An arginine of the target, a protein-serine/threonine phosphatase, stood out in this site, offering a positive charge and a long side chain to pack against. The site also held a patch of isoleucines and proline, two acidic residues, and a tail ending in two methionines and a tryptophan. The binder was an antibody Fv.

Target sequence: MALFRDMVSITEHLYLSSGAAACNKPKLNSRGITCIINATTNLPDPNIPGVEHVRVPVNDVPHSQLSAHFDGVCDKIESVQNQGGRTLVHCVGGISRSSALCLAYLMKHKKMTLEEAHTHVKARRPFIRPNIGFWRQLIEYEKTLYKKNSVTIIESNIGPILSVYEKETQGMMW

Starting design: VH: QVQLVQSGAEVKKPGASVKVSCKASGYTLTVFAIHWVRQAPGQGLEWMGYINFSKGTTKYNEKFRGKATMTSDTSASTAYMELSSLRSDDTAVYYCARIEPLERYTFYWGQGTTVTVSS VL: DIVMTQSPSTLSASVGDRVTITCKASQDIYEILAWYQQKPGKAPKLLISDASYLQSGVPSRFSGSGSGTEFTLTISSLQPDDFATYFCQQFFRFPLTFGQGTKLEIK

Nothing was measured in a lab, and every structure and outcome came from computational prediction. Numbering is sequential along each chain, and residues without a heavy-chain or light-chain label belong to the target. Each variant was made from the best design so far, the baseline, and compared with it.

With light-chain phenylalanine 94 to leucine in place, the target was predicted to be engaged far better than by the starting baseline. This CDR-L3 position traded contact with Met172 for Trp174, and heavy-chain Tyr105 gained a hydrogen bond to Glu168, although some heavy-chain packing on Gly159 and Pro160 disappeared. The smaller side chain may have let the tail settle more comfortably. This variant became the baseline.

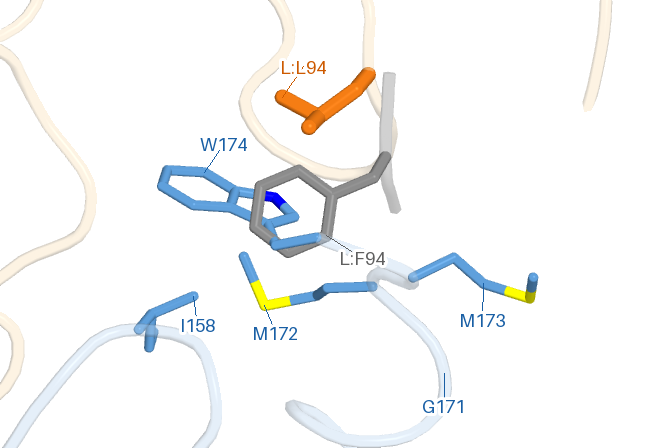
Light-chain phenylalanine 94 to leucine near Met172 and Trp174, with the old side chain gray, the new one orange and target residues blue. The close-ups each come from a single predicted structure, whose polar contacts are dashed; the text follows the consensus of the predictions, so the two can differ.

The binder with light-chain serine 52 to tyrosine was predicted to underperform the baseline. In CDR-L2, the serine had only grazed Ile95 and Phe127, whereas the tyrosine lay against both. The added packing did not explain the decline, and the variant was set aside.

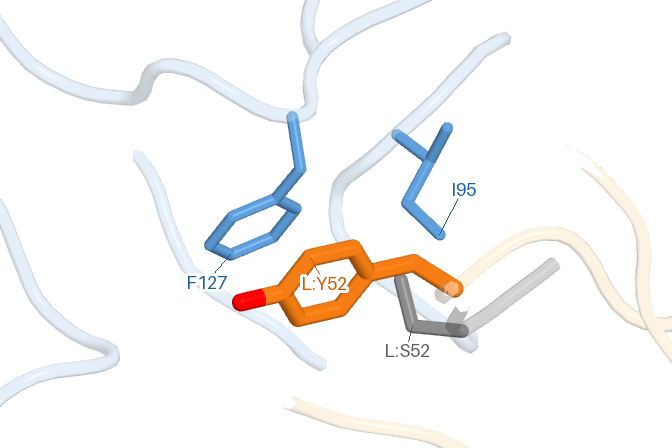
Light-chain serine 52 to tyrosine beside Ile95 and Phe127.

Predicted binding after heavy-chain phenylalanine 32 to tryptophan, heavy-chain tyrosine 105 to glycine and light-chain aspartate 50 to tyrosine was greatly reduced. The binder could not be placed reliably, so its new contacts were unknown. Glycine removed a side chain that had touched Arg129, Glu168, Thr169 and Met172, a plausible cost, but the three effects could not be separated. The baseline stood.

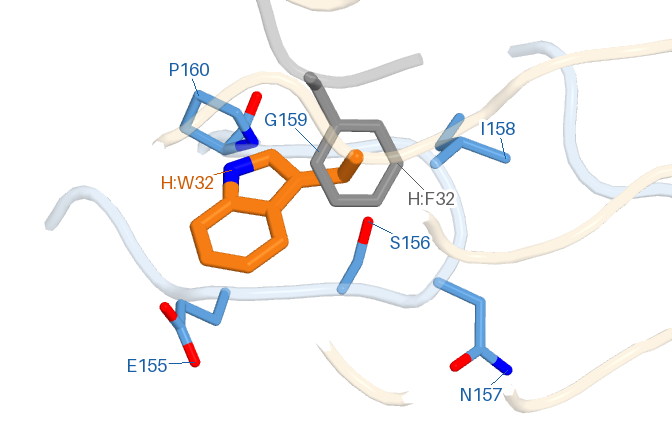
Heavy-chain phenylalanine 32 to tryptophan with Ile158, Gly159 and Pro160.

With light-chain phenylalanine 91 to tyrosine in place, modelled engagement was far worse than the baseline's. This CDR-L3 residue kept its backbone hydrogen bond to Trp174 but stopped packing against it, and the hydrogen bond from heavy-chain Tyr105 moved from Glu168 to Thr169. The added hydroxyl may have disturbed this particular arrangement of the tail. Phenylalanine stayed.

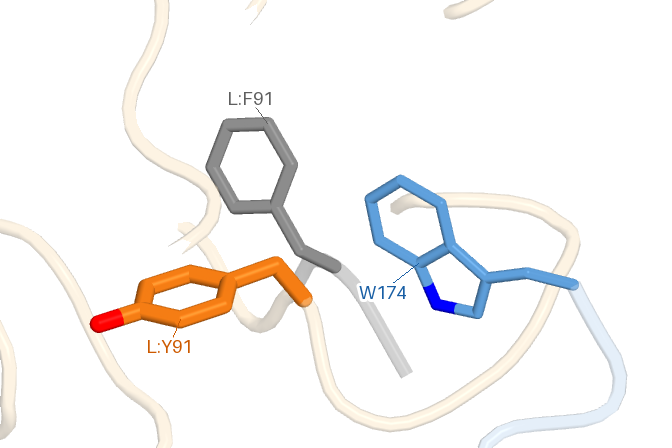
Light-chain phenylalanine 91 to tyrosine beside Trp174.

The binder with heavy-chain tyrosine 105 to asparagine was computed to fall far short of the baseline. The CDR-H3 tyrosine had lain against Arg129, Glu168, Thr169 and Met172 while hydrogen bonding to Glu168. Asparagine merely brushed Arg129 and Glu168, probably being too short to span that surface, and was rejected.

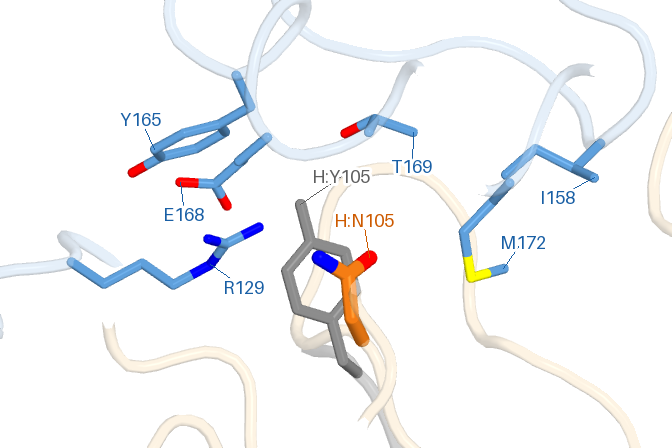
Heavy-chain tyrosine 105 to asparagine among Arg129, Glu168, Thr169 and Met172.

Expected binding after heavy-chain leucine 102 to arginine dropped sharply. The CDR-H3 leucine had nestled among Ile132, Ile153, Pro160 and Ile161, while arginine gave no trustworthy model of the complex. A charge was presumably unwelcome in so nonpolar a patch, and leucine was retained.

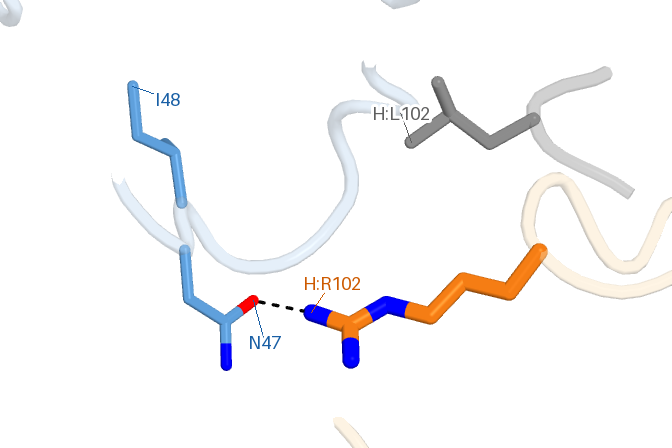
Heavy-chain leucine 102 to arginine with Asn47 and Ile48, the old binder laid onto the new pose.

With heavy-chain glutamate 103 to aspartate in place, the target was predicted to be held far less well than by the baseline. This CDR-H3 position lost its backbone hydrogen bond to Arg129 and most of its contact with Ile132. Since the charge was unchanged, shorter reach or altered loop geometry seemed the likely cause. The mutation was dropped.

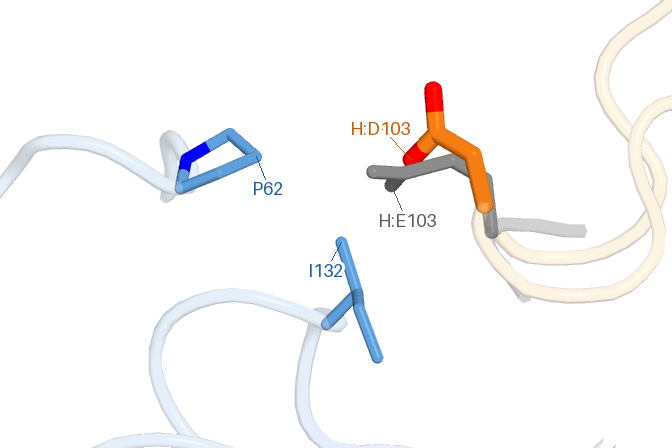
Heavy-chain glutamate 103 to aspartate near Pro62 and Ile132.

The binder with light-chain serine 52 to tyrosine, phenylalanine 92 to arginine and leucine 96 to tryptophan was predicted to outbind the baseline. The tyrosine rested on Phe127. In CDR-L3, the arginine replaced packing on Gly171 and Met172 with a hydrogen bond to the Glu168 backbone and a backbone-to-backbone bond with Met172. The tryptophan found no steady partner, where leucine had touched Trp174.

Elsewhere, heavy-chain Arg104 gained a salt bridge with Asp60 and lost a close like-charge approach to Arg129, while light-chain Tyr53 gave up its bond to Asp60. No single mutation could take the credit, and the tyrosine had been unfavorable alone. All three entered the baseline.

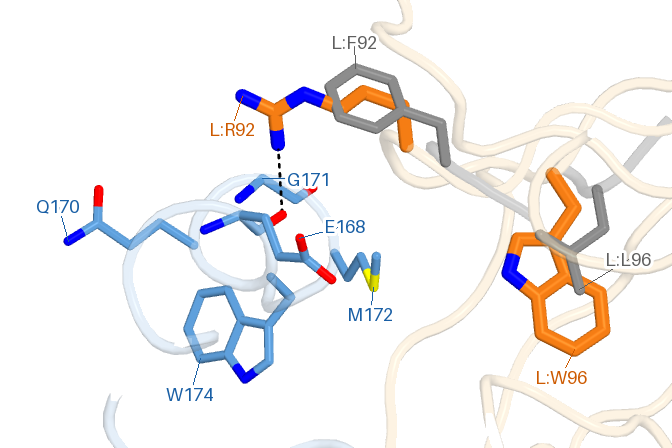
Light-chain phenylalanine 92 to arginine and leucine 96 to tryptophan with Glu168, Met172 and Trp174.

Computed binding after heavy-chain tyrosine 105 to phenylalanine was reduced. The ring still met Arg129 and Met172 and now touched Tyr165 and Thr169, but its hydrogen bond to Glu168 was gone, as was the one from light-chain Arg92. The hydroxyl appeared to add something that packing could not replace, and tyrosine stayed.

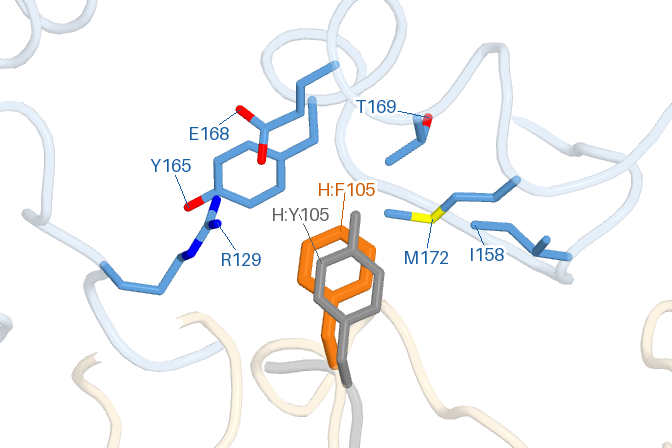
Heavy-chain tyrosine 105 to phenylalanine among Arg129, Tyr165, Glu168 and Met172.

With light-chain tyrosine 53 to tryptophan in place, predicted engagement was worse than the baseline's. The CDR-L2 tyrosine had pressed against Ile95 and Arg129 and hydrogen bonded to the Phe127 backbone. Tryptophan only skimmed Asp60, suggesting that the bulkier ring did not fit the same space. It was not kept.

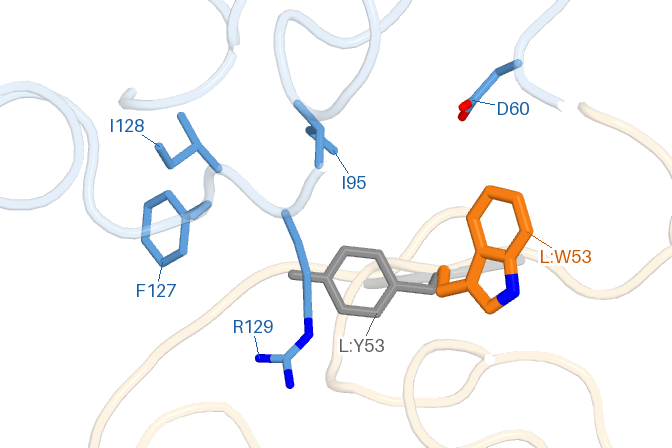
Light-chain tyrosine 53 to tryptophan near Asp60, Ile95, Phe127 and Arg129.

The binder with heavy-chain tyrosine 105 to leucine was modelled as far weaker than the baseline. Leucine kept contact with Arg129 but lost Glu168 and Met172. Set against the milder decline with phenylalanine, this suggested that the broad ring mattered as well as the hydroxyl. The baseline was unchanged.

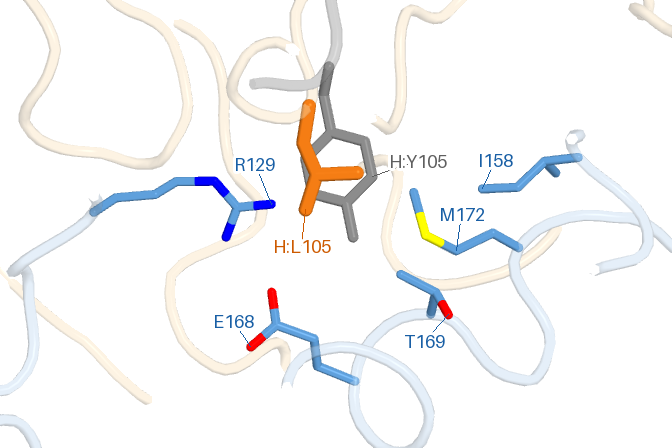
Heavy-chain tyrosine 105 to leucine with Arg129, Glu168 and Met172.

Predicted binding after heavy-chain phenylalanine 32 to tyrosine, light-chain phenylalanine 91 to tyrosine and light-chain arginine 92 to lysine was about the same. The heavy-chain ring stayed on Gly159, while the light-chain ring loosened from Met172. Lysine bonded to the backbones of Glu168 and Gln170, where arginine had bonded to those of Glu168 and Met172. Gains and losses may have cancelled, and none of these mutations was adopted from this variant.

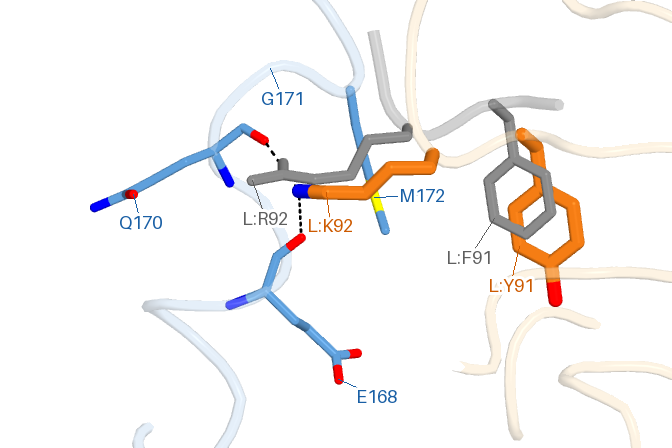
Light-chain arginine 92 to lysine and phenylalanine 91 to tyrosine beside Glu168, Gln170 and Met172.

With heavy-chain isoleucine 99 to valine, light-chain tyrosine 52 to aspartate and light-chain arginine 92 to leucine in place, computed engagement was far below the baseline's. No dependable placement emerged. The isoleucine had lacked a steady contact, the tyrosine had covered Phe127, and the arginine had bonded to the target backbone. A charge beside Phe127 or the loss of a side-chain donor could have hurt, but neither was isolated. The variant was discarded.

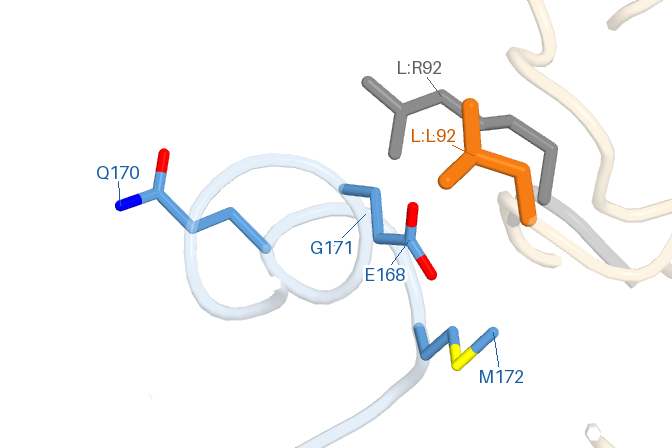
Light-chain arginine 92 to leucine with Glu168, Gln170 and Met172.

The binder with heavy-chain proline 101 to serine was predicted to trail the baseline by a wide margin. In CDR-H3, serine kept contact with Ile158 and hydrogen bonded to the backbones of Ile158 and Pro160, but lost Ile161. Meanwhile, light-chain Tyr53 lost its hold on Ile95, Phe127 and Arg129. Proline's rigidity may have helped position the wider interface, and it was retained.

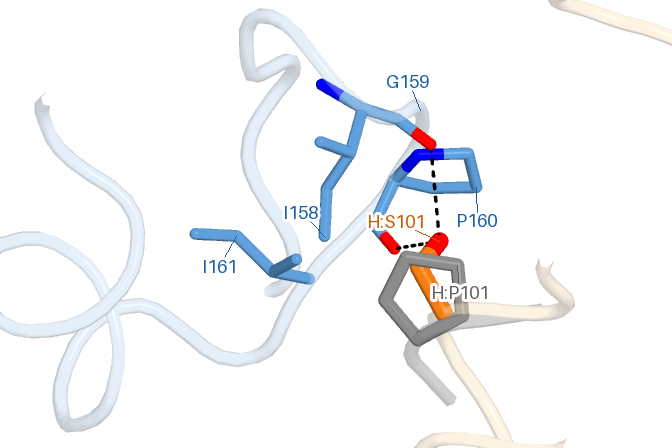
Heavy-chain proline 101 to serine beside Ile158, Pro160 and Ile161.

Expected binding after light-chain phenylalanine 91 to methionine was reduced. The ring had leaned on Met172, which the replacement scarcely reached, and light-chain Tyr53 lost its bond to the Phe127 backbone. Despite new packing elsewhere, a flexible side chain may have supported the interface less well than the ring. The baseline held.

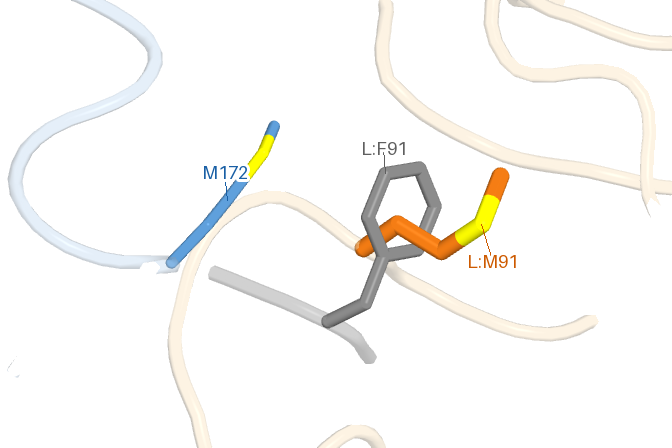
Light-chain phenylalanine 91 to methionine beside Met172.

With heavy-chain phenylalanine 32 to tyrosine in place on its own, the target was predicted to be engaged better than by the baseline. The CDR-H1 ring kept Gly159 and added Ile158, although light-chain Phe91 no longer packed against Met172. No new hydrogen bond appeared, so broader coverage of the target loop was the likelier explanation. The mutation was kept.

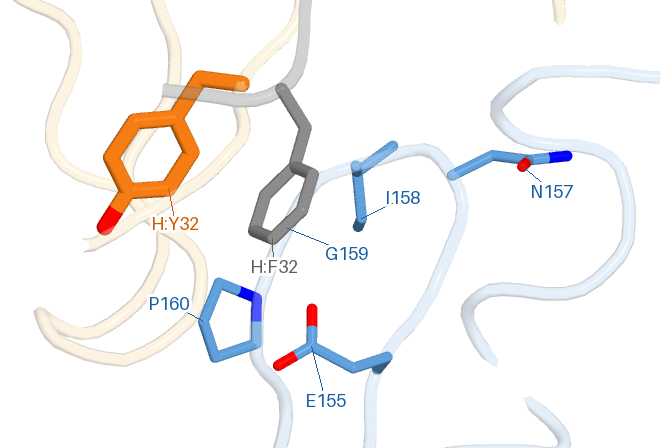
Heavy-chain phenylalanine 32 to tyrosine beside Ile158 and Gly159.

That variant was the best overall and was predicted to bind far better than the start. It carried heavy-chain Tyr32 and light-chain Tyr52, Arg92, Leu94 and Trp96.

Final design: VH: QVQLVQSGAEVKKPGASVKVSCKASGYTLTVYAIHWVRQAPGQGLEWMGYINFSKGTTKYNEKFRGKATMTSDTSASTAYMELSSLRSDDTAVYYCARIEPLERYTFYWGQGTTVTVSS VL: DIVMTQSPSTLSASVGDRVTITCKASQDIYEILAWYQQKPGKAPKLLISDAYYLQSGVPSRFSGSGSGTEFTLTISSLQPDDFATYFCQQFRRLPWTFGQGTKLEIK

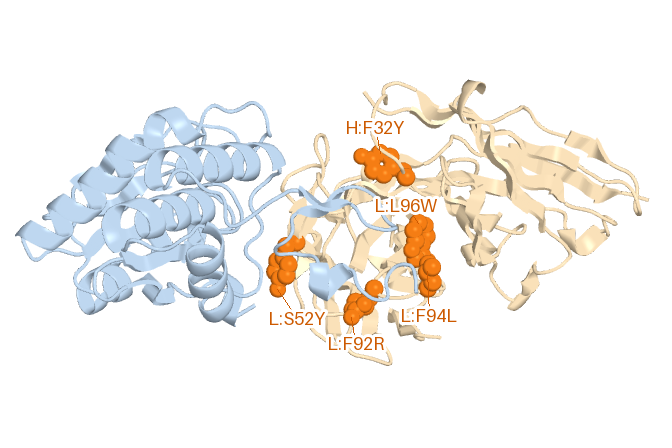
The whole final complex, with the target pale blue, the binder pale orange and side chains that differ from the start as orange spheres.

The predictions favored an interface built around CDR-H3. On the heavy chain, that meant a rigid Pro101 against Ile158 and Ile161, and a nonpolar heavy-chain Leu102 among Ile132, Pro160 and Ile161. Heavy-chain position 103 preferred glutamate to aspartate, and heavy-chain Tyr105 did best with both ring and hydroxyl, covering Met172 and bonding to Glu168. In the final model, salt bridges joined heavy-chain Arg104 to Asp60 and light-chain Asp50 to Arg129, though neither was tested alone.

Around that core, the predictions favored tyrosine at heavy-chain 32 and light-chain 53, leucine over phenylalanine at light-chain 94 beside the tail, and phenylalanine at light-chain 91. A long hydrogen-bond donor at light-chain 92, like light-chain Tyr52 and Trp96, had support only in combination. The changes to avoid were putting charge in the nonpolar patch, shortening the contacting side chains of CDR-H3, exchanging its proline for serine, and enlarging the ring at light-chain 53.